# Side-chain changes in a minibinder against an ECF sigma factor

The target was an RNA polymerase sigma-70 factor of the ECF subfamily, from Chitinophaga.

Target sequence: MYSSHTDEQLVALLANGDESAFNEIYNRYWKWLLFIAHKRLRDTEAAREVIQQVFLNLWHKRNRIMIASLPQYLAAMARHAVYRHLANEGRRQEVQTSAMIQAESSEAFDLDNKQLLEILVKYAHELPAKFSILFIHHKLMDKPLEEVAEELGVSPRTAERYIGEVMKIMRNKLRALRTAIFTTFPLW

Starting minibinder sequence: MKTLEELIEAAMEEAEELYETFEKRFEKAKEKGKINPEMKETFMRKVALGFALAYLEALFAKDEQQ

Predicted complex (target, then binder):
């Protein structure tokens, strides 16, 4: 029924509570969002849960959001839900500290986007609180720097300076890990 | 301007393109008896991770200065 409508038309109908518009948005994007989530999570059930949360949130907030680009908005929501899932998973693993060394070794050796994202999140949590929020919200979750600056109670100019400091710290952490890996497994 | 997601994907694609090179290096080391053949998967994963981290580090430096 709505297959020929533009995303903008669907968003307008969605804001008025049109369930058929919501279903059309779901049909257009659910496979792509599942791919995005699965690429990071490598767990089909977790990825499906993330996608369900994305669309439930879209429906719940349907009359309160301004969407300039539907695919970009949905991708951002999916990234946020993936981050929340990984953060919750890390808290559960902390409760089982005696087994963490073996679990970390296995996860550190899995080559995919999930592994890189987990490393970045781990290092971000080691930063001072303002730097951690700035990196996670601006760099990982793609919030505009001005919006994150407002959340932190700092000027955009101060936030821009802080981002420079954060990126230097994160680069040094990545360099140290890379060096340790290559020292253990040298390349010719 | 690239998002962090795009930078991660670029790093992973670069590491995957190097996979064949790493495999050849592993096989050469195996022929010389320098590495345990049972360690192939562990070796390939760590080396690929190391290159992905190096690529991401360089991209972080480039984007920060821009």
């Amino acid at each position: 029924m709505y297959s020929s409508h533009t995303d903008e038309q669907l968003v307008a109908l969605l804001a008025n509570g049109d369930e058929s518009a919501f279903n059309e948005i779901y049909n257009r994007y659910w496979k792509w969002l599942l791919f995005i989530a699965h690429k990071r999570l490598r767990d089909t059930e977790a990825a499906r849960e993330v996608i369900q949360q994305v669309f439930l949130n879209l429906w719940h907030k349907r009359n309160r959001i301004m969407i300039a680009s539907l695919p970009q908005y949905l991708a951002a929501m999916a990234r946020h839900a993936v981050y929340r899932h990984l953060a919750n998973e890390g808290r559960r693993q902390e409760v089982q500290t005696s087994a963490m060394i073996q679990a970390e070794s296995s996860e550190a050796f899995d080559l995919d986007n999930k592994q890189l994202l987990e490393i970045l999140v781990k290092y971000a949590h080691e930063l001072p609180a303002k730097f951690s929020i700035l990196f996670i919200h601006h760099k990982l979750m793609d919030k505009p720097l001005e919006e994150v600056a407002e959340e932190l109670g700092v000027s955009p100019r101060t936030a821009e300076r802080y981002i420079g400091e954060v990126m230097k710290i994160m680069r040094n952490k990545l360099r140290a890990l890379r060096t340790a890996i290559f020292t253990t497994f040298p390349l010719w | 301007m690239k998002t962090l997601e795009e930078l991660i994907e670029a790093a992973m694609e670069e590491a995957e393109e190097l996979y064949e090179t790493f495999e050849k290096r592993f096989e050469k080391a195996k022929e010389k008896g320098k590495i345990n053949p049972e360690m192939k998967e562990t070796f390939m994963r760590k080396v690929a991770l190391g290159f992905a981290l190096a690529y991401l580090e360089a991209l972080f430096a480039k984007d920060e200065q821009q």

All structures and binding outcomes described here were predicted by computation, and none was measured.

## Step 1: Leu53 to Pro

Leu53, in the binder's second helix, lay against target Leu116, Leu177 and Arg178 and was changed to Pro. In this variant, the predicted hold on the target was weaker, so the starting design remained the reference for comparison.

The variant could not be placed reliably on the target. Proline lacks the backbone amide hydrogen that a helix needs, and it probably distorted this stretch of the binding face.

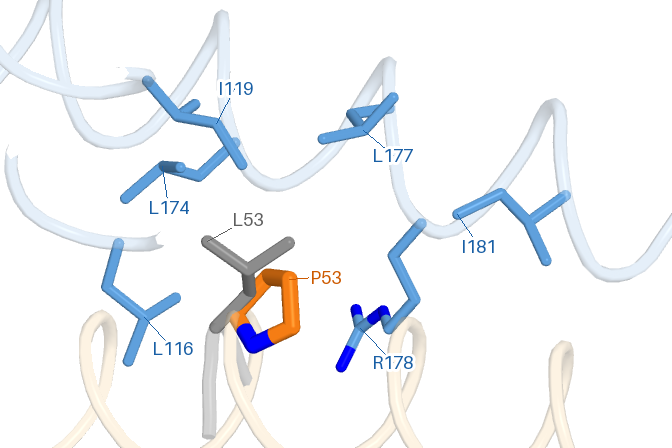
Leu53 to Pro near target Leu116, Leu177 and Arg178, with the old side chain in gray, the new one in orange and target residues in blue. Only one of the repeated predictions is pictured each time, with dashes for its possible hydrogen bonds; only those that persist from model to model count as bonds in the text.

## Step 2: Arg25 to Val and Phe43 to Arg

Arg25 in the binder's first helix became Val, and Phe43 in the second became Arg. The former had touched target Trp188, the latter Phe185 and Leu187. The pair underperformed the reference in predicted binding and was dropped.

No dependable bound arrangement emerged. A charge facing those nonpolar target residues may have been costly, as may valine's low helix propensity, but the effects could not be separated.

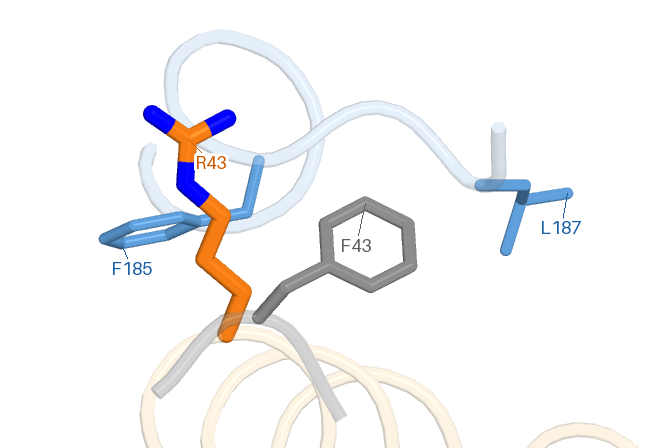
Phe43 to Arg beside target Phe185 and Leu187.

## Step 3: Ala48 to Ser and Leu59 to Ile

In the second helix, Ala48, which touched target Leu111, became Ser, and Leu59, which had no regular partner on the target, became Ile. Grafting both onto the reference improved its predicted grip, and the variant became the new reference.

Neither new residue engaged the target consistently, although binder Leu49 now reached target Ile119 and binder Phe60 reached target Phe135. The benefit appeared indirect, and the contacts did not show which change supplied it.

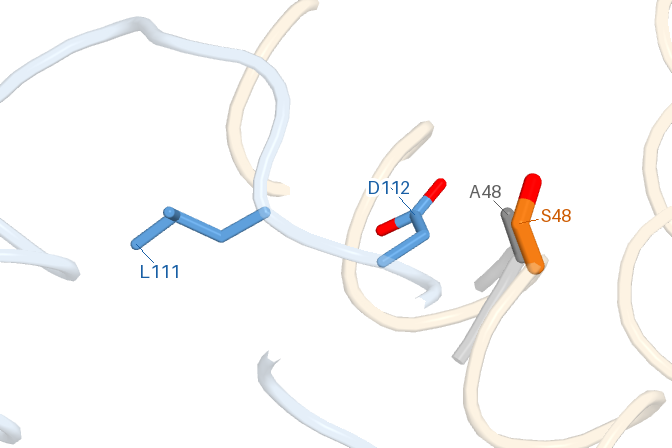
Ala48 to Ser with target Leu111 and Asp112.

## Step 4: Leu4 to Phe and Leu49 to Ala

Binder Leu4, resting on target Phe135, Lys139 and Leu140, became Phe, while binder Leu49, against target Ile119 and Ile181, became Ala. The prediction was a far worse binder, and the reference stood.

The binding mode became uncertain. Phenylalanine may have crowded its site, or alanine may have left a gap against the target's isoleucines, or both.

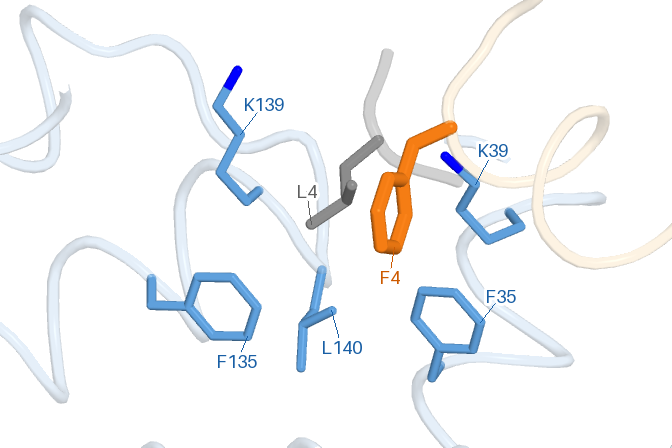
Leu4 to Phe among target Phe35, Lys39, Phe135, Lys139 and Leu140.

## Step 5: Leu56 to Gln

Leu56, a second-helix residue in contact with target Leu116 and Leu174, was changed to Gln. In this variant, the binder's modelled hold was far stronger, and Gln56 was carried forward.

Glutamine touched the same leucines, but the binder settled differently. Its Glu14 formed salt bridges with target Arg175 and Arg178, while its Leu4, Ile8 and Met12 parted from target Leu140, Leu116 and Asp112, respectively. A polar amide is no obvious match for leucines, so the gain more likely came from the repositioning and the new charge pairing.

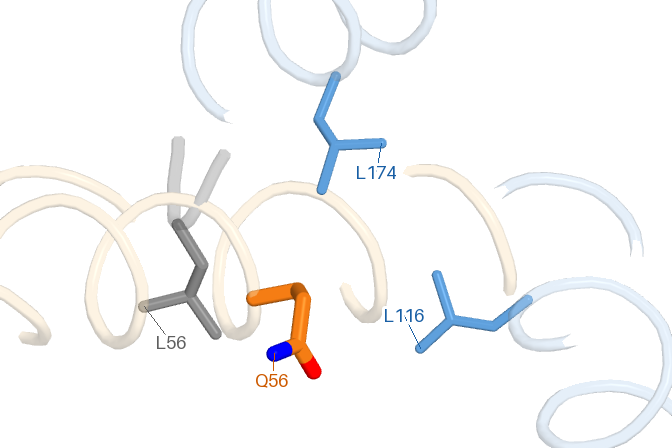
Leu56 to Gln beside target Leu116 and Leu174, with the old binder superposed on the new pose.

## Step 6: Leu53 to Ile

Binder Leu53, now against target Leu177 and Arg178, was exchanged for its isomer, Ile. The variant roughly matched the reference in predicted binding, and Leu53 stayed.

Isoleucine kept those partners and added target Leu174 as the binder moved. Taken with the proline result, this suggested that the site accepted either aliphatic shape provided the helix stayed intact.

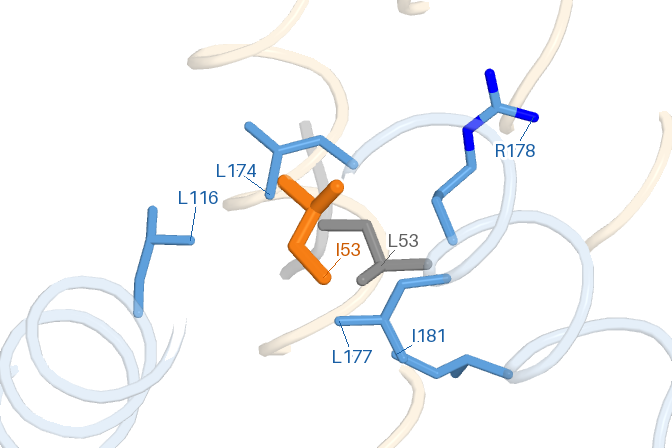
Leu53 to Ile near target Leu174, Leu177 and Arg178.

## Step 7: Thr42 to Trp

Thr42, in the second helix, touched the target's terminal Trp188 and was changed to Trp. Adding this change tightened the predicted grip, and it became part of the reference.

Trp42 spread across target Phe185, Pro186 and Trp188. The binder moved, and its Arg25 lost a hydrogen bond to the backbone of target Thr183. The broad indole ring probably covered this ring-rich loop better than a small threonine could.

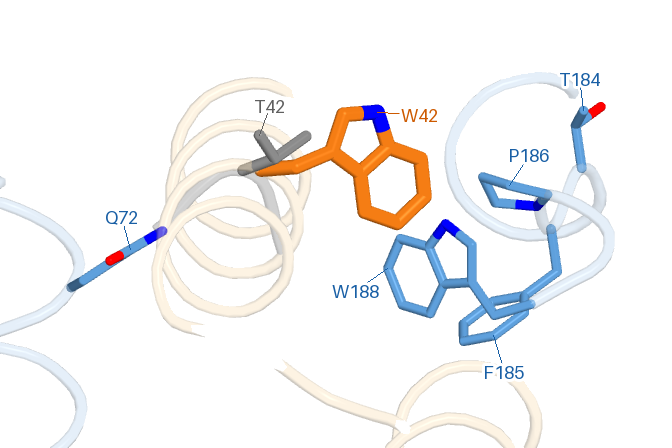
Thr42 to Trp with target Phe185, Pro186 and Trp188, the old binder overlaid on the new pose.

## Step 8: Phe60 to Glu

Binder Phe60, surrounded by target Leu120, Phe135, Met167, Met170, Arg171 and Leu174, was changed to Glu. The result was a far worse binder by prediction, and Phe60 was retained.

The modelled complex was too uncertain to interpret. The pocket was mostly hydrophobic, and nearby target Arg171 presumably could not repay the cost of removing the ring and burying a carboxylate.

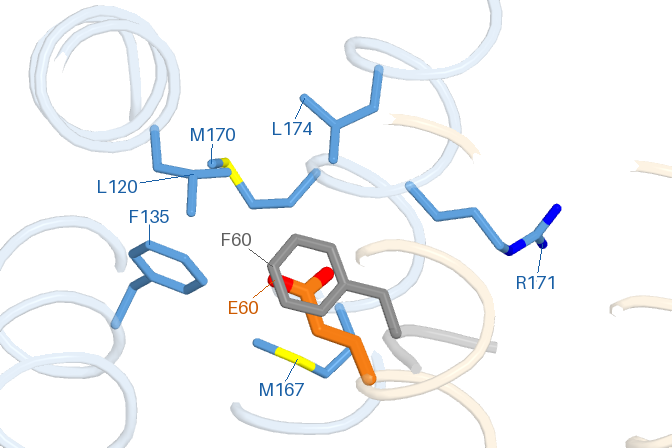
Phe60 to Glu, overlaid on the earlier pose, among target Leu120, Phe135, Met167, Met170, Arg171 and Leu174.

## Step 9: Glu57 to Asp

Glu57, in the second helix, was shortened to Asp. It had touched target Leu174 and formed salt bridges with Arg175 and Arg178. In the Asp57 variant, the expected hold was far weaker, and the change was discarded.

No clear docking position was found. Since the charge was preserved, the likely causes were a shorter reach toward the arginines and aspartate's poorer fit in a helix.

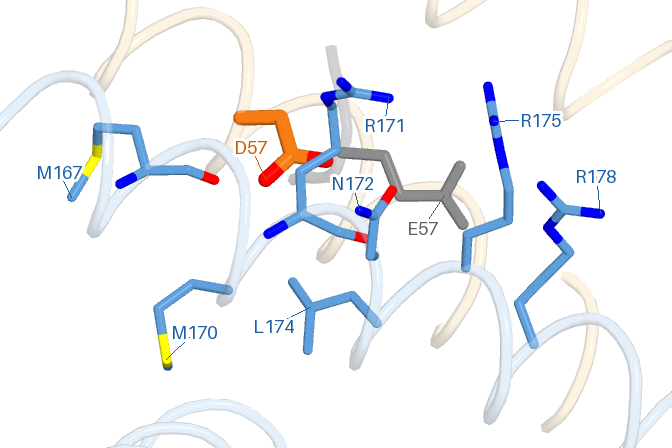
Glu57 to Asp, overlaid on the earlier pose, near target Arg171, Leu174, Arg175 and Arg178.

## Step 10: Leu18 to Phe

Leu18, in the first helix, met target Arg178, Thr179 and Phe182 and was enlarged to Phe. The variant fell far short of the reference in predicted binding and was set aside.

Its placement on the target was unreliable. The rigid ring may have been too bulky for the space between the binder and this target helix.

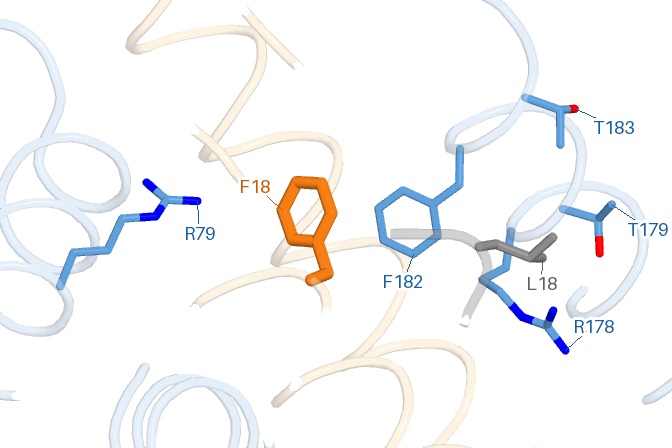
Leu18 to Phe, overlaid on the earlier pose, beside target Arg178, Thr179 and Phe182.

## Step 11: Ile59 to Leu

Binder Ile59, which made no lasting contact with the target, was returned to Leu. The reversion left the computed grip essentially unchanged, and the reference kept Ile59.

Leu59 likewise found no partner, although the binder moved and its Tyr19 met target Arg40. This indifference suggested that Ser48 had mattered more in step 3, though the design had changed in the meantime.

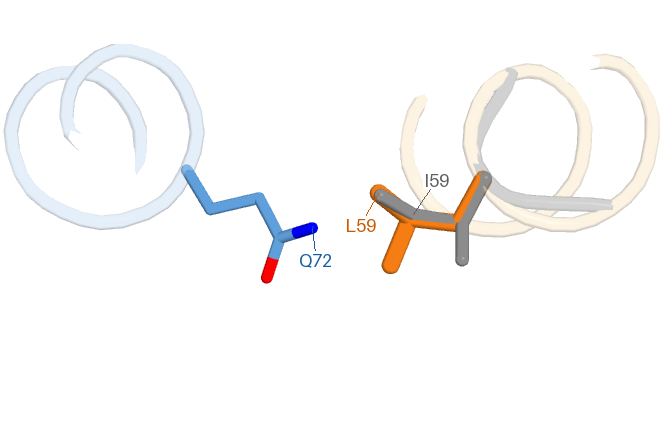
Ile59 to Leu with target Gln72, the old binder superposed on the new pose.

## Step 12: Leu18 to Gln and Arg25 to Thr

In the first helix, Leu18, still against target Arg178, Thr179 and Phe182, became Gln, and Arg25, against target Phe185, became Thr. The prediction was a better binder, and both changes entered the reference.

Gln18 hydrogen-bonded to target Arg178 and Thr179 while staying against Phe182, and Thr25 still touched Phe185. In the adjusted position, binder Met12 reached target Arg79 and binder Ala15 reached target Arg178. A flexible amide plausibly suited this partly polar site better than leucine or phenylalanine, but neither change was tested alone.

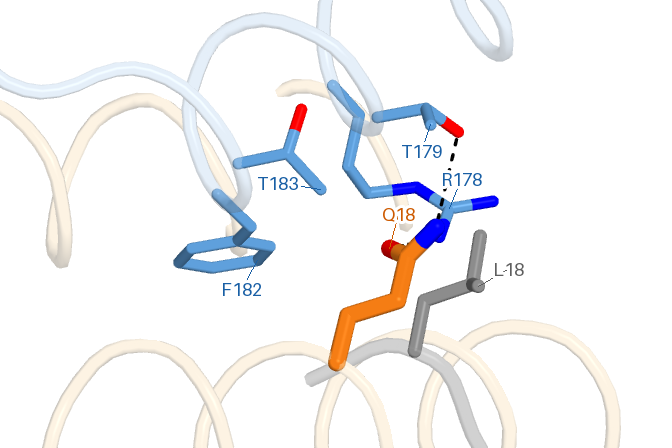
Leu18 to Gln with target Arg178, Thr179, Phe182 and Thr183.

## Step 13: Glu14 to Thr and Lys46 to Ala

Binder Glu14, salt-bridged to target Arg175 and Arg178, became Thr, and binder Lys46, lying against target Ile181, became Ala. In this variant, the predicted hold was far weaker, and neither change was kept.

No trustworthy complex resulted. Threonine could not replace the charge, and alanine lacked lysine's long aliphatic stem, so either loss may have contributed.

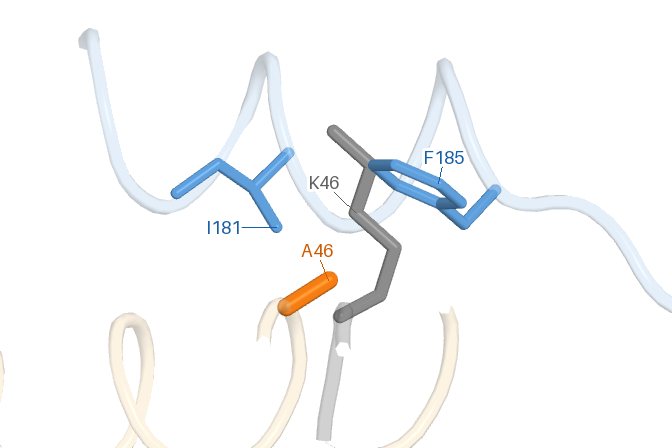
Lys46 to Ala near target Ile181 and Phe185.

## Step 14: Phe22 to His and Met44 to Phe

Binder Phe22, in contact with target Phe182 and Phe185, became His, and binder Met44, with no consistent target partner, became Phe. The pair greatly underperformed the reference in modelled binding and was rejected.

Neither new side chain held on to the target. The binder moved, and its Ala15, Trp42 and Lys46 lost touch with target Arg178, Phe185 and Ile181, respectively. The more polar histidine probably suited the aromatic patch poorly, although Phe44 could also have disturbed the binder.

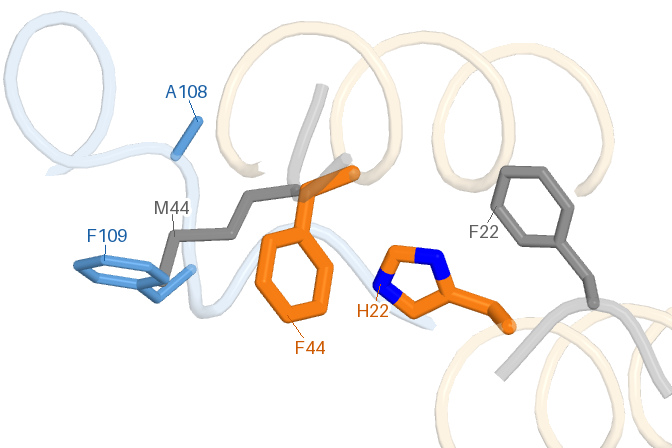
Phe22 to His and Met44 to Phe with target Ala108 and Phe109, the old binder overlaid on the new pose.

## Step 15: Phe26 to Ile

Phe26, in the first helix, lay against target Phe185 and Trp188 and was changed to Ile. Grafting this onto the reference loosened its predicted grip, so Phe26 stayed.

Ile26 kept Phe185 but no longer reached Trp188. Binder Phe43 and Val47 picked up target Phe185 and Phe182, respectively, while the Ala15, Trp42 and Lys46 contacts lost in the previous step disappeared here too. The larger aromatic ring seemed better able to span the target's terminal loop.

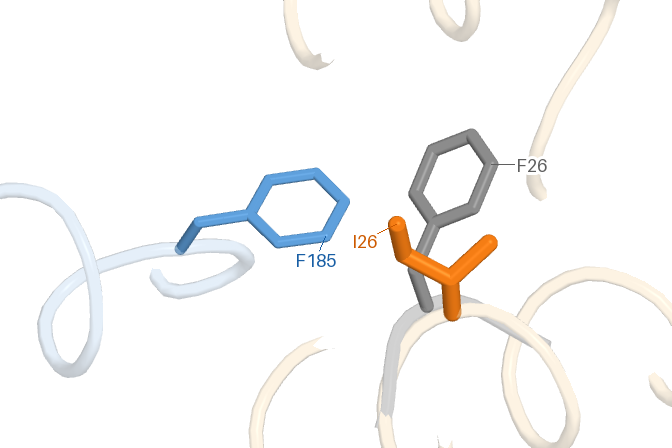
Phe26 to Ile beside target Phe185, the old binder superposed on the new pose.

## Step 16: Thr25 to Arg and Met39 to Lys

Binder Thr25, touching target Phe185, reverted to Arg, and binder Met39, touching target Trp188, became Lys. The computed result was a worse binder, and the reference was retained.

Both positions kept their partners, and Arg25 regained its hydrogen bond to the backbone of target Thr183, but the binder moved and its Ala15 left target Arg178. Added charge beside the aromatic loop may have been unfavorable, though the contacts offered no clear explanation.

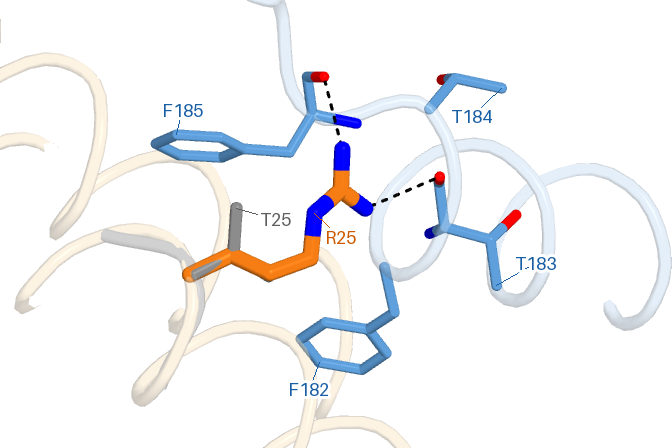
Thr25 to Arg near target Thr183 and Phe185, the old binder overlaid on the new pose.

## Step 17: Glu16 to Leu

Glu16, in the first helix, rested on target Tyr83 and was changed to Leu. In this variant, the predicted hold was about the same, and Glu16 remained.

Leu16 met target Trp32 instead, and as the binder moved, its Met12 lost target Arg79. The change appeared to trade one peripheral contact for another.

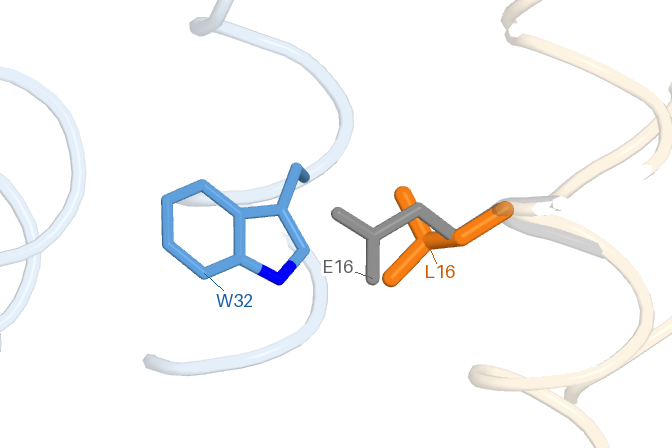
Glu16 to Leu beside target Trp32, the old binder superposed on the new pose.

## Step 18: Glu57 to Pro

Binder Glu57, now lying against target Arg171, Leu174 and Arg175 and salt-bridged to Arg178, was changed to Pro. The variant stood far below the reference in predicted binding and was not adopted.

Its bound position could not be established. Proline removed the charge and probably disrupted the second helix. Like aspartate, it offered neither glutamate's reach nor its preference for helices.

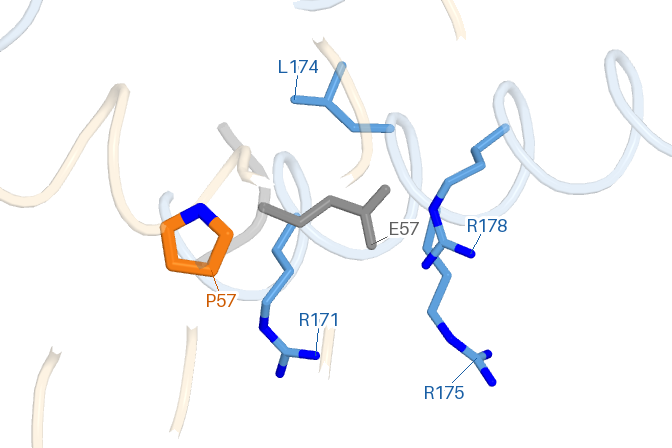
Glu57 to Pro, overlaid on the earlier pose, with target Arg171, Leu174, Arg175 and Arg178.

## The resulting design

The best design was the reference established in step 12. It carried Leu18 to Gln, Arg25 to Thr, Thr42 to Trp, Ala48 to Ser, Leu56 to Gln and Leu59 to Ile. It was predicted to bind far better than the starting design, and its interface was modelled with confidence.

Final sequence: MKTLEELIEAAMEEAEEQYETFEKTFEKAKEKGKINPEMKEWFMRKVSLGFALAYQEAIFAKDEQQ

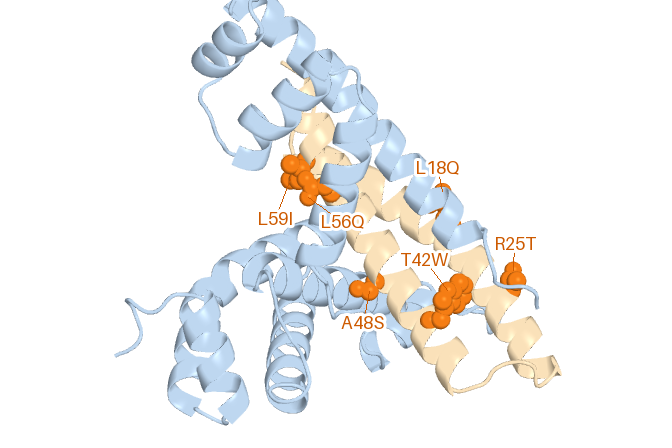
The whole final complex, with the target in pale blue, the binder in pale orange and side chains that differ from the start as orange spheres.

## What the predictions favored

The predictions favored hydrophobic anchors on the binder's second helix. Phe60 occupied the pocket around target Phe135, Met167 and Met170, and either Leu or Ile served at position 53, against target Leu174 and Leu177. Between them, however, Gln56 was much preferred to leucine, apparently through its effect on how the binder sat.

The target's Arg175 and Arg178 were best met by long acidic or polar side chains. The evidence was clearest for binder Glu57, where even aspartate was a poor substitute. Glu14 and the hydrogen-bonding Gln18 fitted the same pattern, although their support came from contacts and paired changes.

At the target's aromatic end, Phe182, Phe185 and Trp188 favored large rings on the binder: Trp42 and Phe26, each tested alone, and probably Phe22. Binder positions 16 and 59 tolerated the alternatives tried.

The predictions argued against proline in the second helix, an acid in place of Phe60, a shorter acid at position 57, a bulky ring at position 18 and the loss of aromatic surface facing the target's terminal loop.